# Minibinder substitutions against a Streptomyces chagasin-domain protein

The target was a Streptomyces protein containing a chagasin domain, from proteinase inhibitor family I42.

Target sequence: MLGRTLLALTALTTALVIPSAAPDADAAVLATTSLTNTSHGRTLNLPTGDQISVRLRPIQGNGEKWTWSTPVVSSADVLTRTEGHETPDGGATADIRVDGPGQSDITAQRTCTSTRPQHRCRHLTFQWRVTVNAH

Starting sequence of the 90-residue minibinder: HFYYLEGGRAYLNEEEFNEEEAYFQFLEIRRDIREYYEREYEEYGRISYEEYLRRVERLDDAFDELYEEYDENPENPEEILRDFLERYFQ

Here is the predicted structure of the unmutated complex.
């Protein structure tokens, strides 16, 4: 019966190759602001060049399912939506760039459908809104 | 977070309550209390299936009254919720 021979690995001396200072460490730091379901009603103050990430999750419970429309912006001079879609589970996502000074809203709608045959939604829609003051 | 559960009871963190999201914050508490009752029956066996159903029915009825109160008097939802939780967990 042949025994297994283990080859010893030759360990080279550890190279002290430390990554150079990150080239972006001295650049202006662009921030990303994350918005979610509970961000509704907030007012943001953001500099031009910042990013906004909107992630809205569907809500299900109490015989209701609440699903989202894709977020939109009210002033294209201030905010640009660079991506947006509804997710298969009934949520929504958007990526938004702050392009110029001024004020713009970000809005989405959430809509109720019943998940039980005899249940009626108590409310049909609720708007979601965040206000951005850009400088 | 605007609340936490301890032993199936909800306690508010009033600093984090968003009055414009009141309806959905009520739904969140209701769901978490229901899930606590479900674990008490299904995972821990501390209550019977009949007791679980009774607690869910009481929960549902109580929260329907909360929604109606909020719909009629939407001006101070945090106070409405605080008073409701005190009554429900009495």
């Amino acid at each position: 019966m042949l025994g297994r021979t283990l080859l010893a690995l030759t360990a080279l001396t550890t190279a002290l190759v430390i990554p150079s200072a990150a080239p972006d460490a001295d650049a202006a730091v662009l921030a990303t602001t994350s918005l979610t379901n509970t961000s509704h009603g907030r007012t943001l103050n953001l500099p031009t060049g910042d990013q906004i990430s909107v992630r809205l999750r569907p809500i299900q419970g109490n015989g209701e399912k609440w699903t989202w429309s894709t977020p939109v912006v009210s002033s294209a001079d201030v905010l640009t939506r660079t991506e947006g879609h509804e997710t298969p589970d009934g949520g929504a996502t958007a990526d938004i760039r702050v392009d110029g000074p001024g004020q713009s809203d970000i809005t989405a709608q959430r809509t109720c459908t019943s998940t039980r045959p005899q249940h009626r939604c108590r409310h049909l829609t609720f708007q979601w809104r965040v206000t951005v003051n850009a400088h | 977070h605007f609340y936490y559960l301890e032993g199936g009871r909800a306690y508010l963190n009033e600093e984090e309550f968003n009055e414009e999201e009141a309806y959905f914050q009520f739904l969140e508490i209701r769901r978490d209390i229901r899930e606590y009752y479900e674990r008490e029956y299904e995972e821990y066996g501390r209550i019977s299936y009949e007791e679980y159903l009774r607690r869910v029915e009481r929960l549902d009825d109580a929260f329907d009254e909360l929604y109606e109160e909020y719909d009629e008097n939407p001006e101070n939802p945090e106070e409405i919720l605080r008073d409701f939780l005190e009554r429900y967990f009495q």

The target's site combined the hydrophobic strand residues Ile59, Trp66 and Phe126 with polar and charged ones, including His40, Asn62, Glu64, Arg110 and Arg122. The starting binder met it mainly through helix 1, with helix 2 reaching the loop around target Arg122.

Every structure here, and every gain, loss or tie, was computed rather than measured. Each round was compared with the parent, the best design up to that point.

## Round 1: Glu21Leu + Asp71His

Glu21Leu + Asp71His was predicted to disfavor complex formation. In the parent, Glu21 on helix 1 lay against target His40 and formed a salt bridge with Arg110, while Asp71 on helix 2 paired with target Arg122 and hydrogen-bonded to His123. The variant could not be placed reliably, and either substitution could have been responsible.

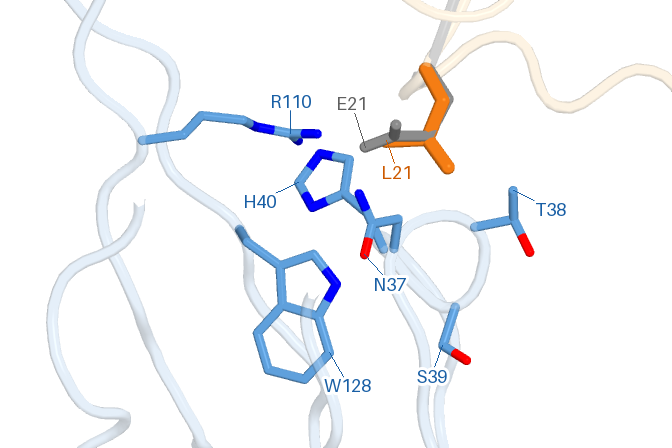
Glu21Leu laid onto the parent's pose near target His40 and Arg110, with the old side chain gray, the new one orange and target residues blue. These views use one predicted model apiece and draw its polar contacts as dashes; some don't hold up in repeat predictions, and the text doesn't count them.

## Round 2: Glu21Gly

Given Glu21Gly, the binder was expected to bind the target worse. No dependable pose emerged. Glycine offers no side chain to target His40 or Arg110 and tends to destabilize helices, either of which may have mattered.

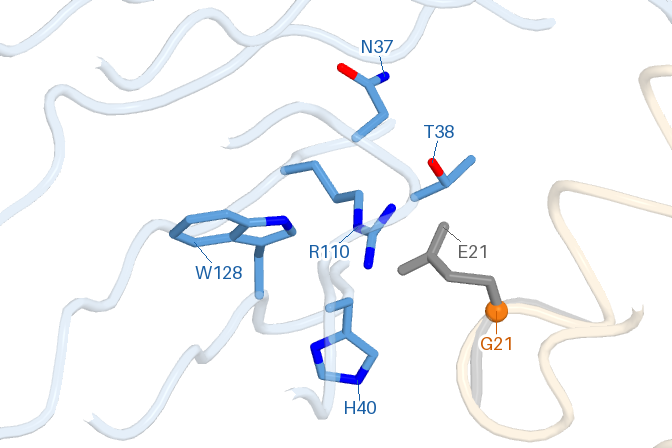
Glu21Gly laid onto the parent's pose near target His40 and Arg110.

## Round 3: Tyr23Leu + Glu68Met

Tyr23Leu + Glu68Met weakened predicted binding. Binder Tyr23 had hydrogen-bonded to target Glu64 and rested against Trp66, His123 and Phe126, while binder Glu68 had formed a salt bridge with target Arg122. Leucine lacks the ring and hydroxyl, and methionine lacks the charge. Both losses were plausible causes, though the variant's placement was uncertain.

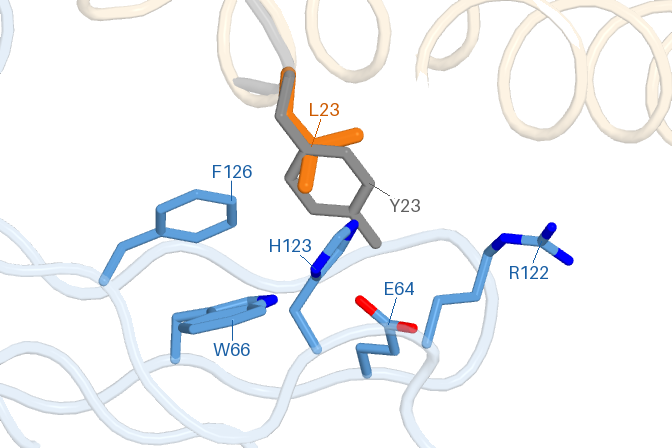
Tyr23Leu laid onto the parent's pose near target Glu64, Trp66, His123 and Phe126.

## Round 4: Asn18Asp + Phe24Leu

With Asn18Asp + Phe24Leu applied, contact with the target was expected to weaken. The binder's loop residue Asn18 had hydrogen-bonded to the backbone of target Thr38 and His40, and its Phe24 had nestled among target Ile59, Trp66, Arg110 and Phe126. Aspartate's side chain cannot donate hydrogen bonds, and leucine fills less space. No reliable pose was available to assess either explanation.

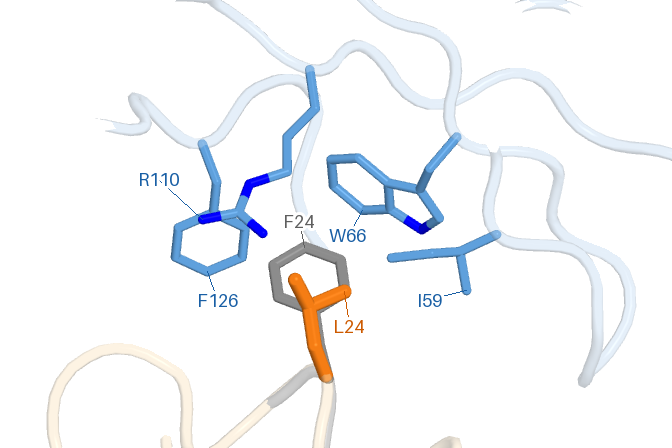
Phe24Leu laid onto the parent's pose among target Ile59, Trp66, Arg110 and Phe126.

## Round 5: Glu20Asp

Glu20Asp was predicted to leave complex formation essentially unaffected, and was not kept. Binder Glu20 had packed against and hydrogen-bonded to target His40, whereas the shorter aspartate only grazed His40 and Gly41. That hydrogen bond apparently contributed little.

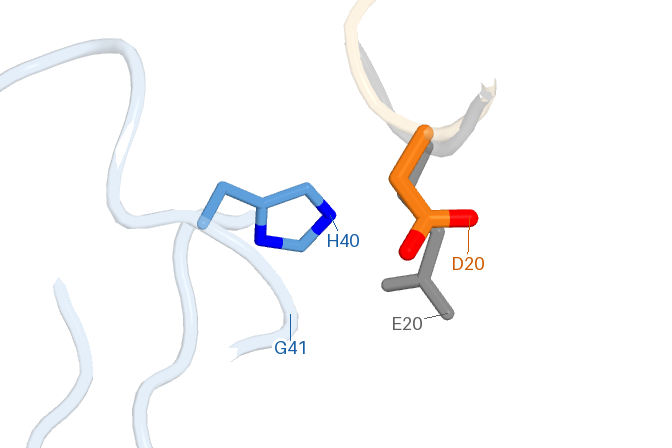
Glu20Asp beside target His40 and Gly41.

## Round 6: Phe24Glu

With Phe24Glu, the binder was predicted to bind worse. The variant had no trustworthy pose. Although target Arg110 offered a nearby positive charge, replacing a ring with a carboxylate probably sacrificed packing against the target's hydrophobic Ile59, Trp66 and Phe126.

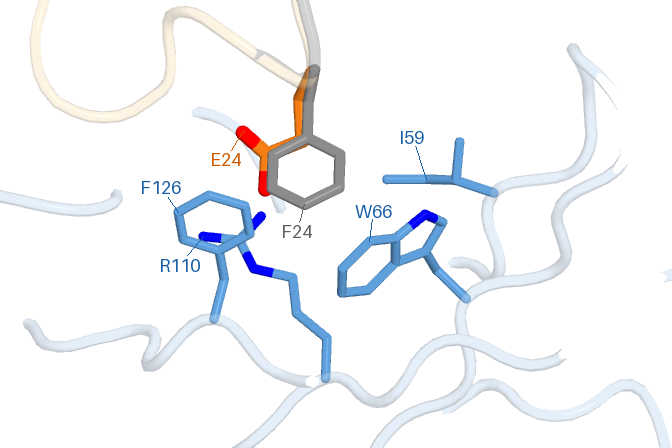
Phe24Glu laid onto the parent's pose among target Ile59, Trp66, Arg110 and Phe126.

## Round 7: Arg31Gln

Arg31Gln improved predicted binding, and the variant became the parent. On binder helix 1, Arg31 had only brushed target Gln60. Gln31 hydrogen-bonded to the backbone of target Pro58 and Gln60 and leaned on Ile59. An amide can both donate and accept hydrogen bonds, which probably suited this stretch of backbone.

The pose also shifted. Binder Tyr23 left target Trp66, His123 and Phe126 to hydrogen-bond with Asn62 and lie against Arg122, and binder Phe2 met target Thr38.

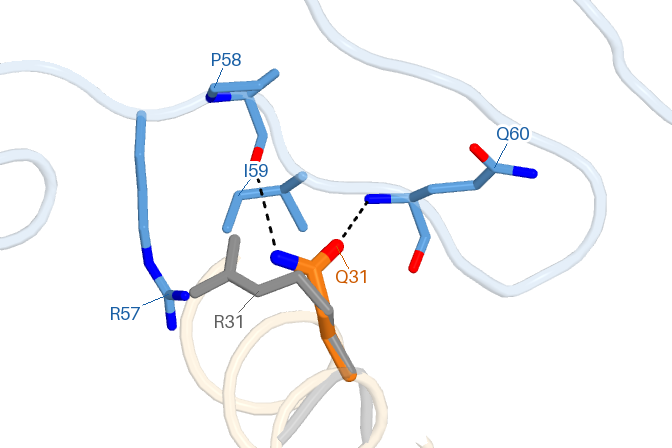
Arg31Gln near target Pro58, Ile59 and Gln60, with the old binder laid onto the new pose.

## Round 8: Tyr67Phe + Asp71Glu

When Tyr67Phe + Asp71Glu was applied, the modelled interaction weakened. Both helix 2 positions kept their partners, with Phe67 against target Asn62 and Glu71 salt-bridged to target Arg122. Binder Tyr23 lost its packing with that arginine, but the contacts otherwise offered little explanation.

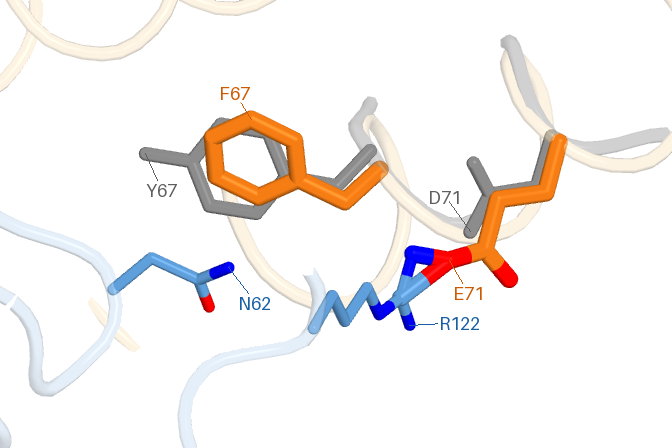
Tyr67Phe + Asp71Glu beside target Asn62 and Arg122.

## Round 9: His1Gln + Arg30Gln

His1Gln + Arg30Gln was predicted to favor complex formation, and both were carried forward. Binder position 1 went from no stable contact to skimming target Thr38, while position 30 exchanged a light touch on target Gln60 and Gly61 for one on Asn62.

The clearer changes lay elsewhere. Binder Glu35 gained a salt bridge with target Arg57, binder Glu28 a hydrogen bond to target Asn37, and binder Tyr23 packing against target Glu64. Binder Phe2 and Asn18 lost their interactions with target Thr38. The benefit may have been indirect, and could not be assigned to either substitution.

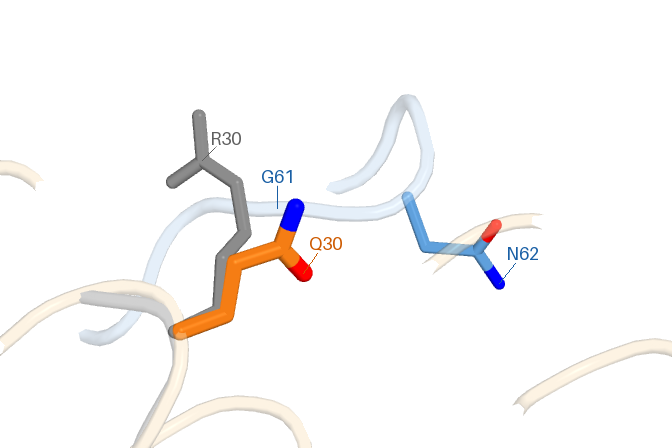
Arg30Gln near target Gly61 and Asn62, with the old binder laid onto the new pose.

## Round 10: Glu21Gln + Gln25Tyr

Given Glu21Gln + Gln25Tyr, the binder was expected to bind better, and it became the parent. Binder position 21 gave up its salt bridge with target Arg110, stayed against His40 and reached Phe126, as did binder Glu20. Binder Tyr25 rested on target Thr38, where glutamine had made no lasting contact. The added packing may have outweighed the lost charge pair, though neither substitution was tested alone.

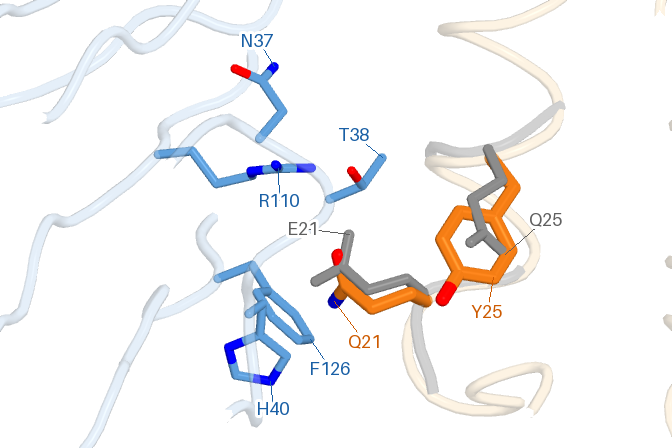
Glu21Gln + Gln25Tyr near target Thr38, His40, Arg110 and Phe126.

## Round 11: Glu20Asp + Phe24Trp

Glu20Asp + Phe24Trp had little effect on predicted binding, so the parent stayed. Binder Asp20 lost touch with target His40 and Phe126, while the larger ring of binder Trp24 kept target Trp66, Arg110 and Phe126 and added His123. Binder Gln21 gained a hydrogen bond to target Arg110, and binder Gln31 slipped off target Ile59. The patch appeared to have room for tryptophan.

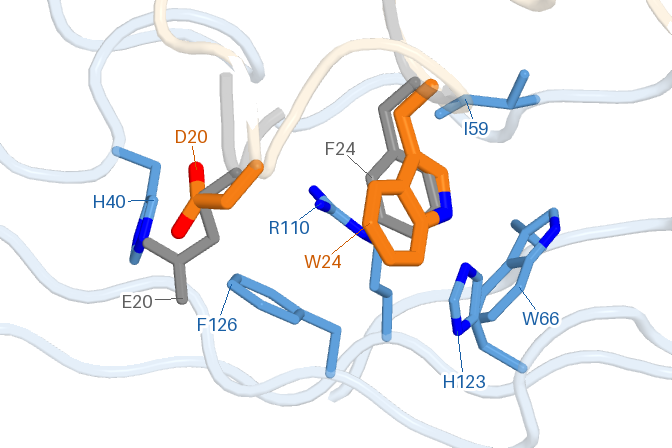
Glu20Asp + Phe24Trp near target His40, Trp66, Arg110, His123 and Phe126.

## Round 12: Tyr23Asp + Tyr25Thr

With Tyr23Asp + Tyr25Thr applied, contact with the target was expected to weaken sharply. Binder Tyr23 had hydrogen-bonded to target Asn62 and Glu64 and packed against Glu64 and Arg122, whereas aspartate scarcely reached Arg122 and His123. Binder Thr25 lost target Thr38.

Binder Glu20 and Gln21 also lost interactions with target His40, although Gln21 and Phe24 gained contacts with target Arg110 and Ile59, respectively. The short replacements probably could not span the distances that the rings had covered.

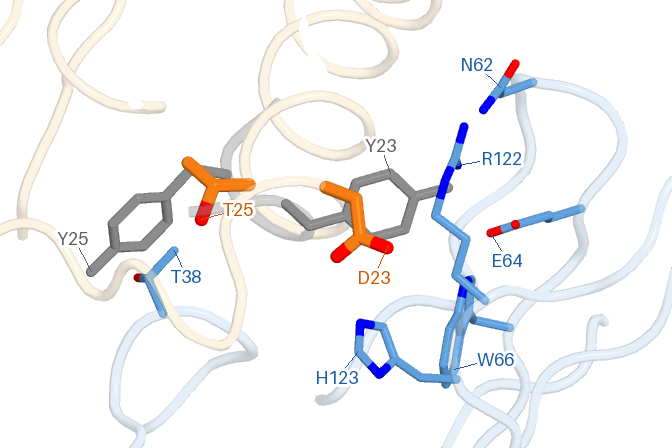
Tyr23Asp + Tyr25Thr near target Thr38, Asn62, Glu64 and Arg122.

## Round 13: Leu27Tyr

Leu27Tyr was predicted to strongly disfavor complex formation. Binder Leu27 had fitted against target Ile59 and Gly61, and the variant could not be positioned with confidence. Glycine lets a partner approach the backbone closely, so there may have been too little room for a long, rigid ring.

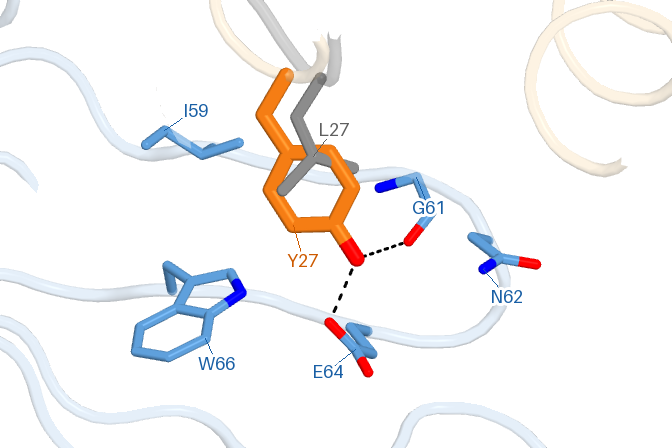
Leu27Tyr near target Ile59, Gly61 and Trp66.

## Round 14: Phe24Tyr + Leu27Thr

Given Phe24Tyr + Leu27Thr, the binder was expected to bind far worse. Its pose was unresolved. Tyrosine may have pushed a hydroxyl into the target's Trp66, Arg110 and Phe126 patch, and the smaller, polar threonine may have covered target Ile59 and Gly61 poorly. Their effects could not be separated.

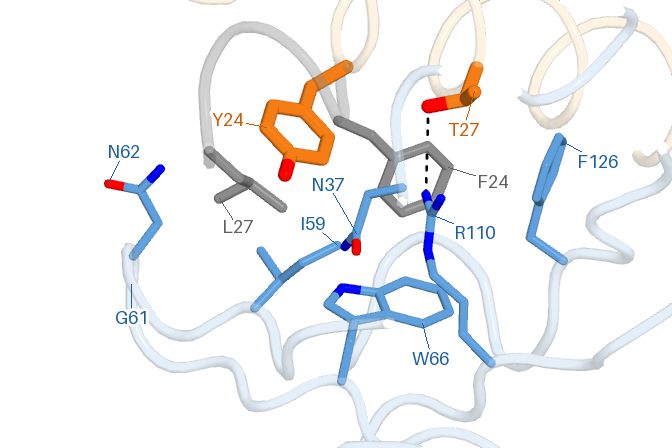
Phe24Tyr + Leu27Thr near target Ile59, Gly61, Trp66 and Phe126.

## Round 15: Gln21Asn

Gln21Asn made little difference to predicted binding and was not retained. The shorter amide stayed against target His40 and added a hydrogen bond to its backbone, but binder positions 20 and 21 both lost target Phe126. These changes may have roughly cancelled.

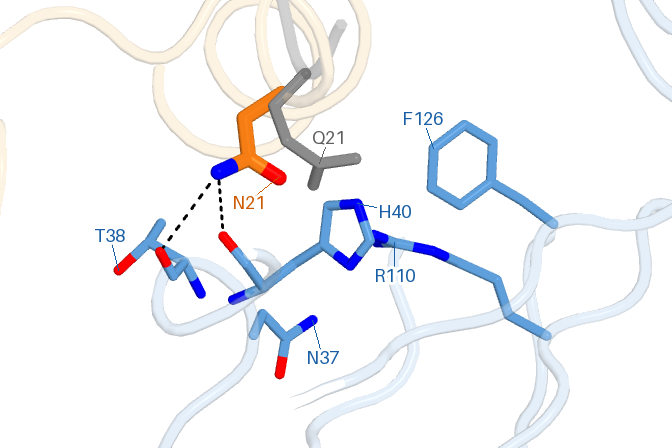
Gln21Asn near target His40 and Phe126.

## Round 16: Asn18Thr + Tyr25Phe

When Asn18Thr + Tyr25Phe was applied, the modelled interaction weakened. Binder position 18 lost its faint contact with target His40, while Phe25 lay on target Thr38 as tyrosine had. Farther away, binder Arg34 lost a hydrogen bond to the backbone of target Gln60. The contacts did not reveal which substitution was responsible.

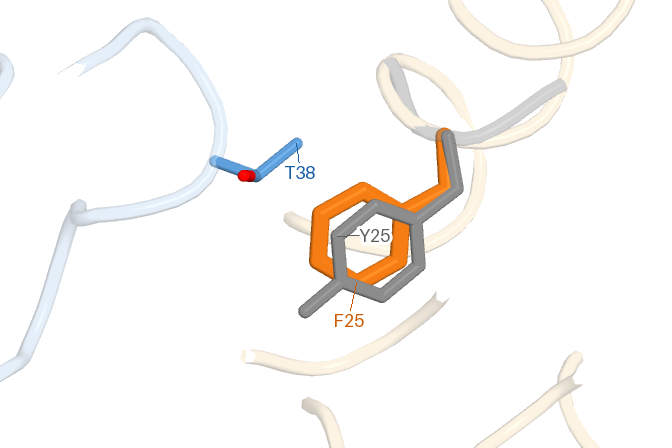
Tyr25Phe beside target Thr38.

## Round 17: Gln1Asp + Gln21Asn

Gln1Asp + Gln21Asn was predicted to leave complex formation about the same, and the parent was kept. Binder Gln1 hydrogen-bonded to target Thr38 in this parent, and aspartate switched to Thr36. Binder Asn21 stayed against target His40 and hydrogen-bonded to the backbone of Thr38 and His40. Again, binder positions 20 and 21 left target Phe126, perhaps offsetting the new bonds.

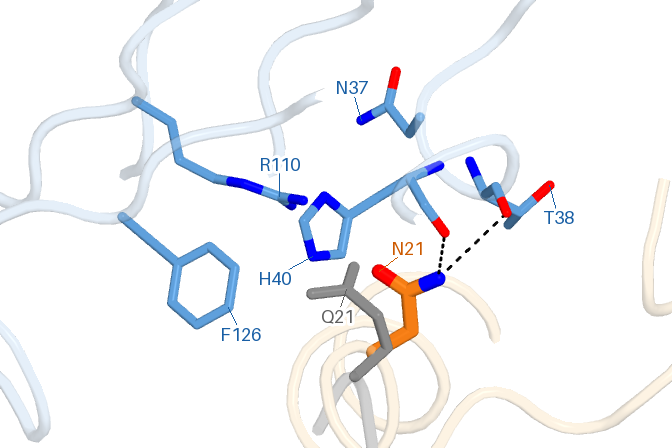
Gln21Asn near target Thr38, His40 and Phe126.

## Final design: His1Gln + Glu21Gln + Gln25Tyr + Arg30Gln + Arg31Gln

The best design was the round 10 variant, which included the substitutions from rounds 7 and 9. It was predicted to bind far better than the start, with a confidently modelled interface.

Final sequence: QFYYLEGGRAYLNEEEFNEEQAYFYFLEIQQDIREYYEREYEEYGRISYEEYLRRVERLDDAFDELYEEYDENPENPEEILRDFLERYFQ

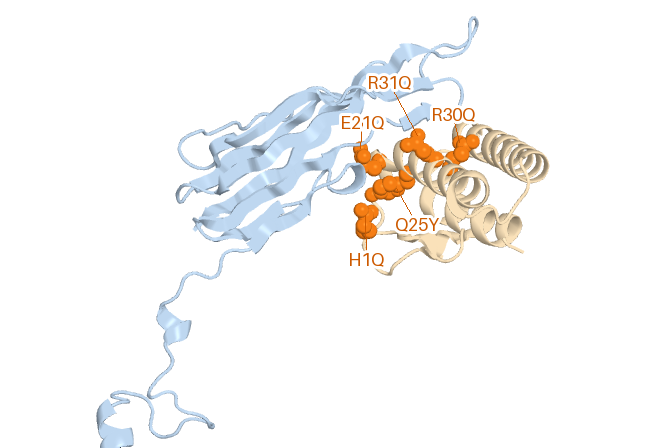
The final complex, with the target pale blue, the binder pale orange and side chains that differ from the start as orange spheres.

## What this target wants from a binder

The predictions favored a hydrophobic center on binder helix 1: phenylalanine at 24 against target Trp66, Arg110 and Phe126, with tryptophan apparently tolerated, and leucine at 27 against target Ile59 and Gly61. Tyrosines flanked position 24 in the best design, at 23 for target Asn62 and Glu64 and at 25 for target Thr38.

Among the binder's polar residues, glutamine at 31 gave the only gain traced to one substitution, probably by engaging the target backbone. Either amide served at 21 and either acid at 20. Binder Asp32 and Glu35 paired with target Arg57, and binder Asp71 with target Arg122.

The predictions disfavored glycine at binder position 21, glutamate at 24 and especially tyrosine at 27. Smaller residues at 23, leucine or tyrosine at 24, threonine at 27 and replacements of Asn18, Tyr25 or Asp71 also fared poorly, but only in pairs, so their individual costs remained uncertain.